The target is a DUF3168 domain-containing protein from Brevundimonas.

Target sequence: MASAAPSYALADDPRRSQGHPEGHRLMSDPALALQDAIEATLTAYAPLQAIGTAGKVVIHTMSAPNGAAFPYVVIGEDQVLDDSTECLDGSEVYSTVHCWARASDDPENSRRETKAMAAAIRQALKTITVPGFDVVLIEFDSARHLTAADGLTAHAVLTFRLLLDPV

Starting nanobody, numbered sequentially along the chain: QGQLVESGGGLVQPGGSLRLSCADAGDNFDSYAVAWYRQAPGKERELVARILVAGKAKYADFVKGRFTISRDNAKSTLYLQMNSLKPEDTAMYYCARPDRRRVGSKYWGQGTRVTVSA

Modelled complex:
Amino acid sequence: MASAAPSYALADDPRRSQGHPEGHRLMSDPALALQDAIEATLTAYAPLQAIGTAGKVVIHTMSAPNGAAFPYVVIGEDQVLDDSTECLDGSEVYSTVHCWARASDDPENSRRETKAMAAAIRQALKTITVPGFDVVLIEFDSARHLTAADGLTAHAVLTFRLLLDPV
Amino acid sequence: QGQLVESGGGLVQPGGSLRLSCADAGDNFDSYAVAWYRQAPGKERELVARILVAGKAKYADFVKGRFTISRDNAKSTLYLQMNSLKPEDTAMYYCARPDRRRVGSKYWGQGTRVTVSA
Repeated sequence: MASAAPSYALADDPRRSQGHPEGHRLMSDPALALQDAIEATLTAYAPLQAIGTAGKVVIHTMSAPNGAAFPYVVIGEDQVLDDSTECLDGSEVYSTVHCWARASDDPENSRRETKAMAAAIRQALKTITVPGFDVVLIEFDSARHLTAADGLTAHAVLTFRLLLDPV
Repeated sequence: QGQLVESGGGLVQPGGSLRLSCADAGDNFDSYAVAWYRQAPGKERELVARILVAGKAKYADFVKGRFTISRDNAKSTLYLQMNSLKPEDTAMYYCARPDRRRVGSKYWGQGTRVTVSA
């Protein structure tokens, strides 16, 4: 027995269903494809994973569960900007990637860890492929390096800008 | 930004070869797809080949294996190796990249002329 939450916005989009790109759903096609591609890319990127405890950095989407093991990554909010352009087929997407680290009792080690993760993530994403889309541009937009209220947990927020054309 | 300079064009006989270069004097060359377009007199500009950020190349159907696009990110340079040239390849050849500030727009070089004739 399965009780699924209703599919609100996607069910209301009666776009063309096949053989043509016009069947794409408006809300999240490039954003969802990008989110999945980032998760797969970072999960497989050995230099990032090597930073993790026992060689693992778990990649969460949208949020991490309570008690998630440090260090971890959260793929955050995407913002699709596809307005007022001369090219109506492409999408501009801003994506955020969050690194979280807490290295024992030394906040400096926590910050070193998120900075190392950020560098690995920037390298990993330079050659990202996104199924269903050509990556026409990827650039690192910004990073913010924060310390949480506990004084021990480091938090890095990376923002990337992509231009995606459907294939 | 937007400083693309093509070179390597010239006059060549049918069956000959040329290698075109496009130097990007701007920064962040490795962040975007780059492409070659061509325009014959009286015709619209058409895509010849594009090489994506991840390095995958895509070619127009008329290329049929005769041209190879490549990029050297260390030198910020895009190349087009053109073999088995035909008279119908005669055109101005342009390199292009996305305009970072305006989605959908492209920056273009000034072009290099390729003439294929006996």

Every structure here is predicted, and every binding outcome is computed rather than measured.

## Mutant 1: positions 54 and 100

We swap A to S at position 54 and R to L at position 100. Next to the starting nanobody, our first working design, this mutant is predicted to bind worse. A54, in binding loop CDR2, only grazes the target's T127–T129 loop. R100, in CDR3, forms a salt bridge with target E139 and a backbone hydrogen bond to target R161. Leucine cannot keep that bridge, a plausible cost, but the mutant has no reliable pose to inspect.

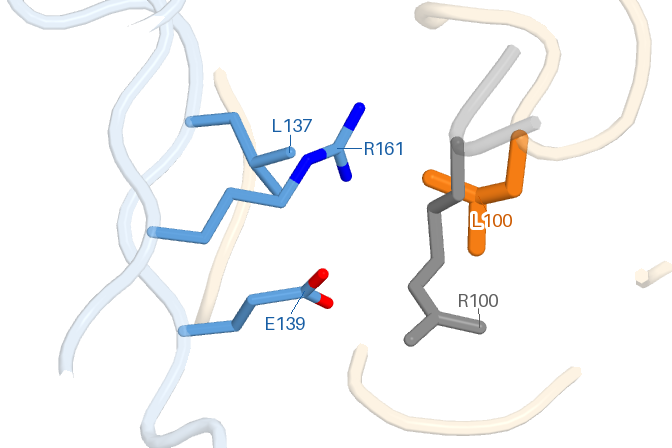
R to L at position 100 overlaid on the earlier pose, with the old side chain gray, the new one orange, and target L137, E139 and R161 blue. In every panel, a dashed line is a polar contact in that particular model; the text follows the consensus of the predictions, so the two can differ.

## Mutant 2: positions 50, 100 and 104

With R to G at position 50, R to K at position 100 and G to K at position 104, the modelled complex seems about as tightly bound. The pose shifts, and CDR2 position 50 loses its salt bridge to target D165. Binder K100 keeps only the backbone bond to target R161, while K104 brushes target A9 and L88. The contacts do not explain why losing two bridges costs so little. The working design stays.

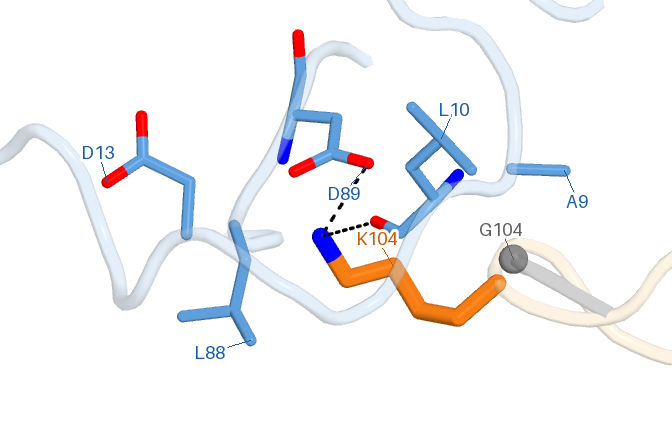
G to K at position 104 near target A9 and L88, with the old binder overlaid on the new pose.

## Mutant 3: position 100

All told, the mutant with R to E at position 100 is predicted to bind more weakly. Arginine pairs with target E139, whereas glutamate would set one negative charge against another. Repulsion is a reasonable inference, although the mutant cannot be placed with confidence.

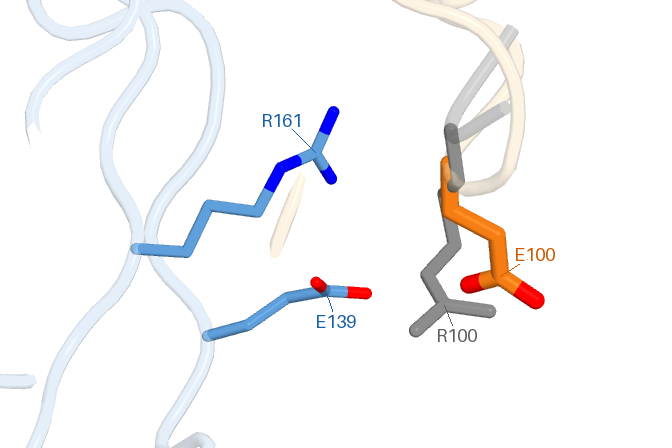
R to E at position 100, with target E139 and R161.

## Mutant 4: position 103

The mutant with V to H at position 103, set against the working design, is a roughly equivalent binder in the prediction. Both side chains rest against target E92, so this CDR3 site seems to accept a larger, more polar residue without profiting from it. Valine stays.

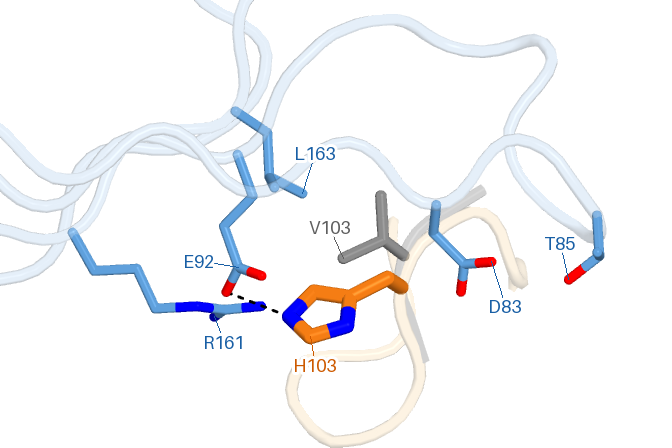
V to H at position 103, with target T85, E92 and L163.

## Mutant 5: positions 53, 54 and 100

We swap V to I at position 53, A to D at position 54 and R to L at position 100. Next to the working design, predicted binding is worse. Binder V53 lies against target V135 and L137, but no dependable pose shows whether isoleucine fits. Leucine again removes the bridge to target E139, and aspartate adds negative charge near an acidic surface. Any of the three could contribute.

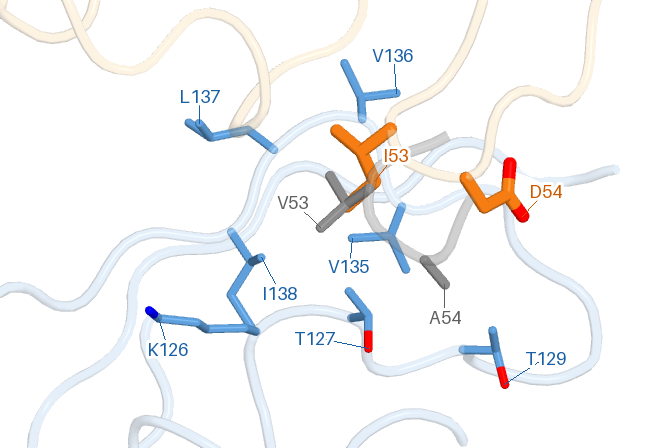
V to I at position 53 and A to D at position 54, with target T127, T129, V135 and L137.

## Mutant 6: position 30

With D to I at position 30, the modelled complex seems more loosely bound. D30, in CDR1, makes only glancing contact with K126 on a target helix, yet without it the pose becomes uncertain. An acid near that lysine may supply an attraction that hydrophobic isoleucine cannot.

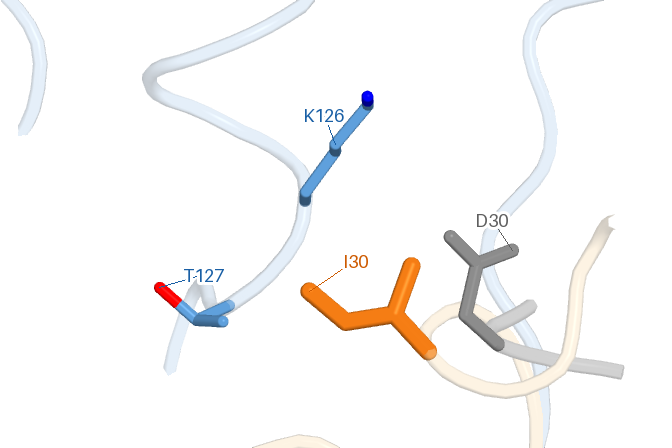
D to I at position 30, with target K126 and T127.

## Mutant 7: positions 53 and 54

All told, the mutant with V to P at position 53 and A to I at position 54 is predicted to bind more strongly, and it becomes the working design. Proline trades valine's packing for light contact with target V135 and V136, while isoleucine settles against target T127. The pose shifts, and binder K56 gains a salt bridge to target D134. Proline restricts the backbone and may shape CDR2 favorably, but neither swap can be credited alone.

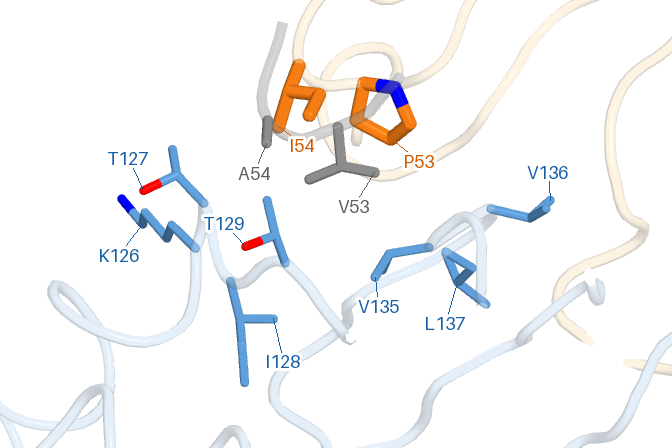
V to P at position 53 and A to I at position 54, with target T127, V135 and V136.

## Mutant 8: positions 50 and 100

The mutant with R to N at position 50 and R to Y at position 100, set against the working design, is a weaker predicted binder. In the working design, R50 bridges both target D134 and D165, while R100 has no consistent contact. Neutral asparagine cannot replace those bridges, which makes it a suspect, though the mutant's placement is unresolved.

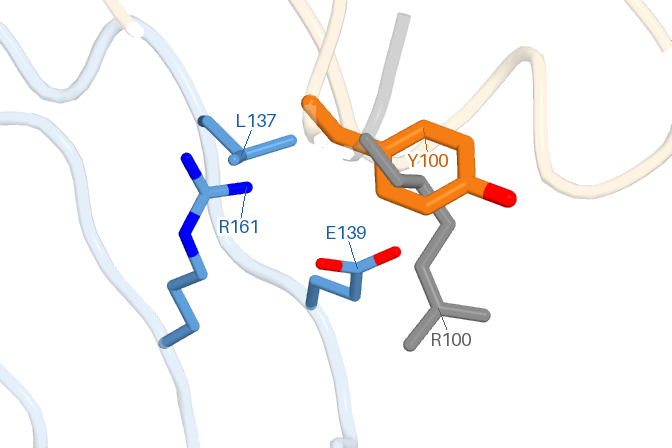
R to Y at position 100, with target L137, E139 and R161.

## Mutant 9: positions 31, 53 and 102

We swap S to D at position 31, P to L at position 53 and R to Y at position 102. Next to the working design, this mutant is expected to bind worse. Binder position 31 keeps its hydrogen bond with target I138, which uses only backbone atoms. Leucine grazes target K126 instead of V135 and V136, and tyrosine loses a faint contact with target R161. These small changes do not reveal the cause.

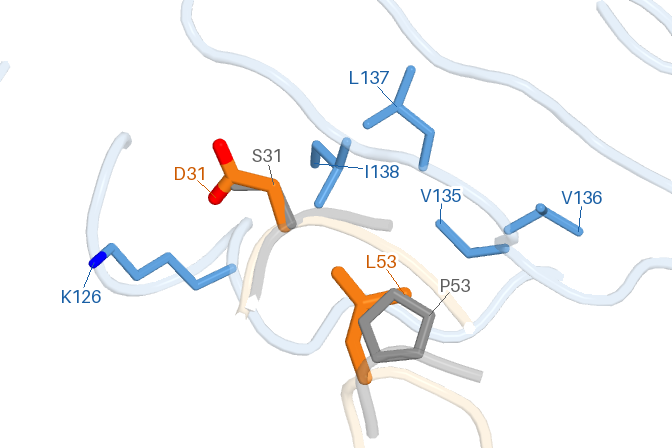
S to D at position 31 and P to L at position 53, with target K126, V135, V136 and I138.

## Mutant 10: positions 28, 50 and 56

With N to H at position 28, R to S at position 50 and K to R at position 56, the modelled complex seems more loosely bound. No trustworthy pose emerges. Binder N28 only skims target E139, and arginine preserves the charge that binder K56 offers target D134. Serine, which cannot form salt bridges with target D134 and D165, therefore seems the likeliest cost.

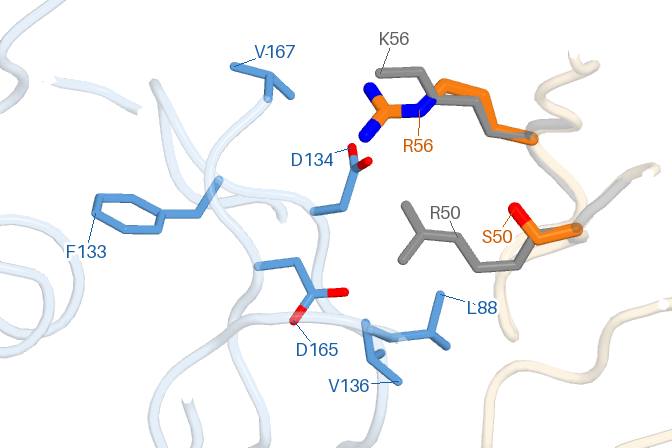
K to R at position 56 and R to S at position 50 overlaid on the earlier pose, near target D134 and D165.

## Mutant 11: positions 54, 98 and 102

We swap I to L at position 54, P to G at position 98 and R to G at position 102. All told, the mutant is predicted to bind more weakly. Beforehand, I54 leans on target T127, P98 brushes target V136 and L163, and R102 brushes target R161. Two glycines could make CDR3 floppier and costlier to order on binding, but without a reliable pose this remains conjecture.

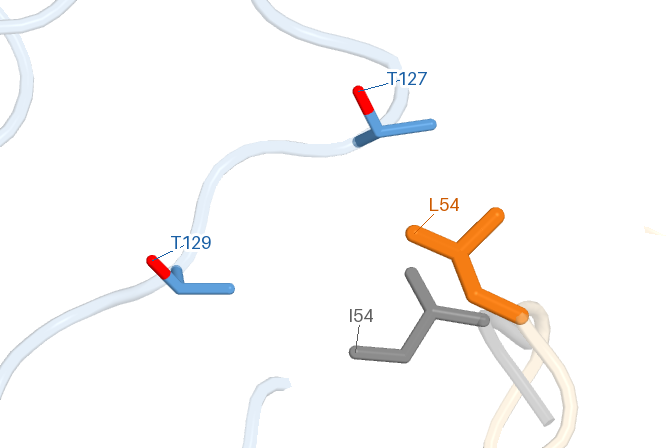
I to L at position 54 overlaid on the earlier pose, near target T127 and T129.

## Mutant 12: position 50

The mutant with R to W at position 50, set against the working design, is computed to be a weaker binder. The pose shifts, and packing against target L88 and V136 replaces the salt bridges to target D134 and D165. This single swap suggests that hydrophobic contact here does not repay the lost charge pairing.

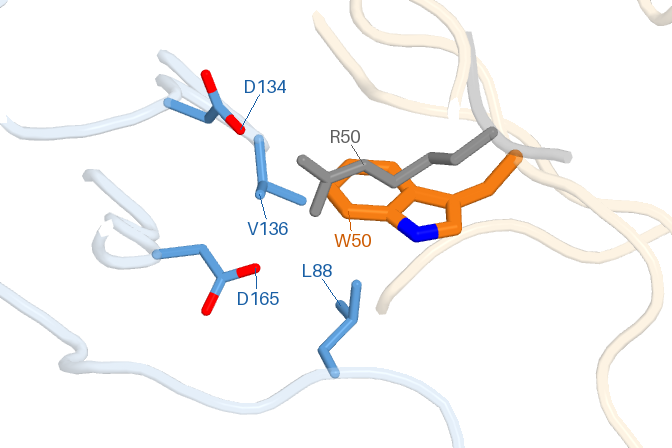
R to W at position 50, with target L88, D134, V136 and D165.

## Mutant 13: positions 28 and 100

We swap N to S at position 28 and R to W at position 100. Next to the working design, the mutant is predicted to bind worse. Serine loses a light touch on target E139. In a shifted pose, tryptophan meets target L88 and binder K56 gains packing against target D134. The contacts leave the decline unexplained, and show that added packing does not guarantee improvement.

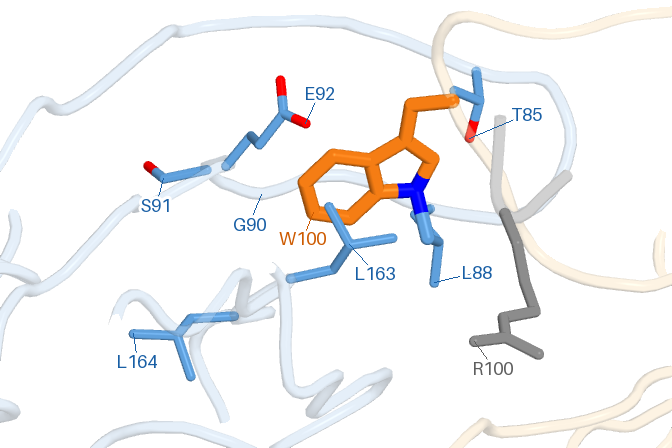
R to W at position 100 near target L88, E92 and L163, with the old binder overlaid on the new pose.

## Mutant 14: position 54

With I to S at position 54, the modelled complex seems more tightly bound, and this becomes the working design. Serine gives up isoleucine's packing on target T127 and only skims that loop. In the shifted pose, binder P53 rests on target I138 and binder D30 forms a salt bridge with target K126. A small, polar side chain may let its neighbors seat better. Mutant 1 also carries this serine, but it lacks both P53 and R100, so context appears to matter.

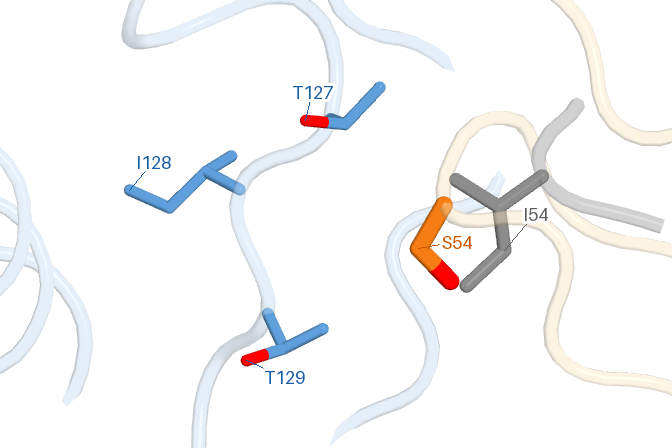
I to S at position 54, with target T127, I128 and T129.

## Mutant 15: positions 53 and 58

All told, the mutant with P to I at position 53 and K to R at position 58 is predicted to bind far more weakly. The swaps affect proline's packing on target I138 and lysine's salt bridge to target D134, and no convincing pose remains. Because arginine keeps the charge, losing proline's shape seems the likelier cause, although the two effects are not separated.

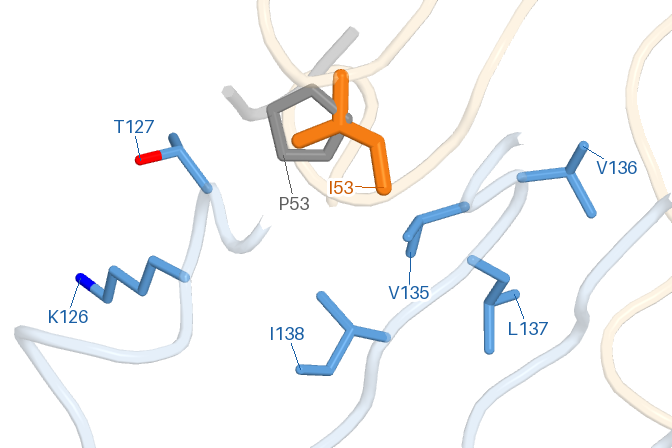
P to I at position 53, with target V135, V136, L137 and I138.

## Mutant 16: positions 30 and 31

The mutant with D to G at position 30 and S to R at position 31, set against the working design, is a far weaker predicted binder. D30's salt bridge to target K126 disappears, as do both of S31's hydrogen bonds to the backbone of target I138. The nanobody adopts a different pose, in which neither new residue holds a contact. Bulky arginine may not fit where serine approaches the strand, compounding the lost charge pair.

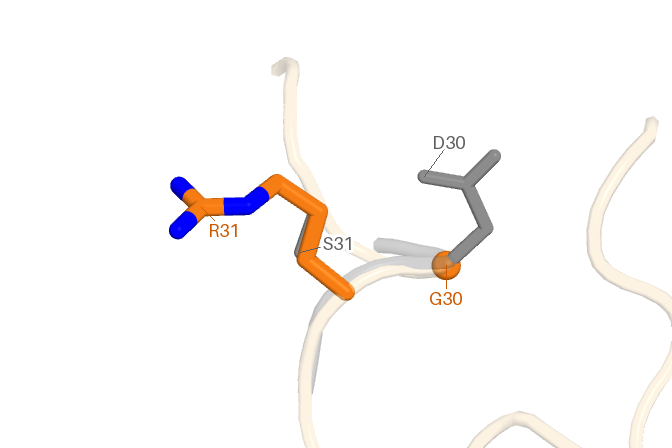
S to R at position 31 and D to G at position 30, with the old binder overlaid on the new pose and no target residue near enough to draw.

## Mutant 17: positions 56, 57 and 106

We swap K to G at position 56, A to I at position 57 and K to Q at position 106. Next to the working design, the mutant is predicted to bind better, and all three swaps are kept. None of the new residues consistently touches the target, and binder positions 56 and 58 both lose their salt bridges to target D134. The contacts do not explain the gain, though altered loop shape is one possibility.

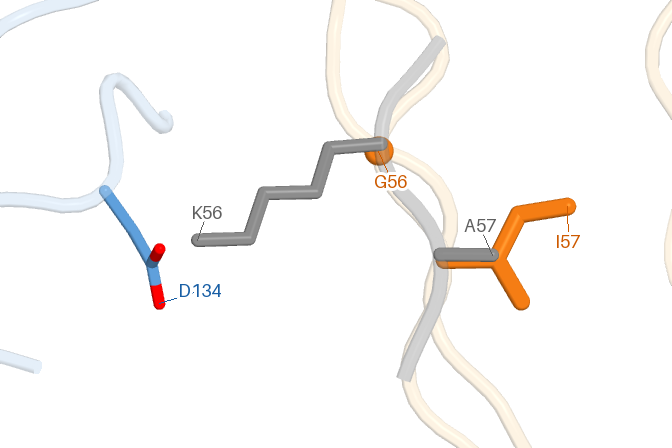
K to G at position 56 and A to I at position 57, with target D134.

## What this target wants

Mutant 17 is the best design overall: QGQLVESGGGLVQPGGSLRLSCADAGDNFDSYAVAWYRQAPGKERELVARILPSGGIKYADFVKGRFTISRDNAKSTLYLQMNSLKPEDTAMYYCARPDRRRVGSQYWGQGTRVTVSA

It carries P53, S54, G56, I57 and Q106, and is predicted to bind far better than the starting nanobody, with moderate confidence in the interface.

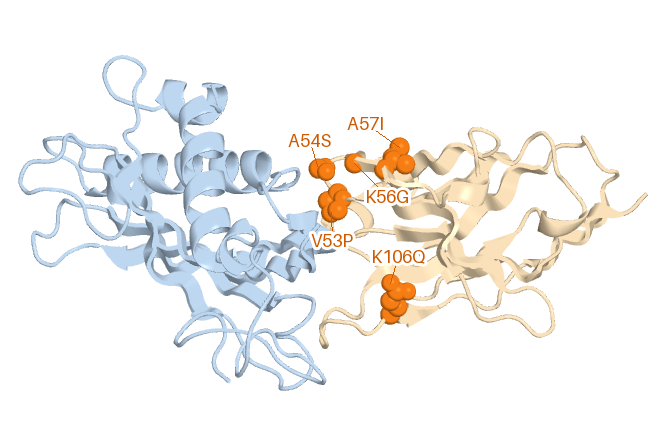
The whole final complex, with the target pale blue, the binder pale orange and side chains that differ from the start as orange spheres.

The predictions favor a binder that lies along the target's D134–E139 strand. Binder S31 and A33 make backbone-to-backbone hydrogen bonds with target I138 and V136, respectively, and small side chains seem suited to that close approach. Nonpolar contacts surround them: binder Y32 on target L137, A33 and L52 on target V136, and P53 on target I138.

Around this core, the predictions favor complementary charges: binder D30 with target K126, R50 with target D134, and R100 with target E139. Not every bridge is essential, since the best design drops those from binder positions 56 and 58, and mutant 2 holds level with G50, K100 and K104 together. Beside the target's T127–T129 loop, binder S54 is favored over isoleucine when P53 precedes it. Binder position 103 accepts valine or histidine against target E92.

The predictions argue against isoleucine at binder position 30, tryptophan at 50 and glutamate at 100. Combined swaps also suggest, less directly, avoiding arginine at 31, replacement of P53, and leucine or aromatic residues at 100.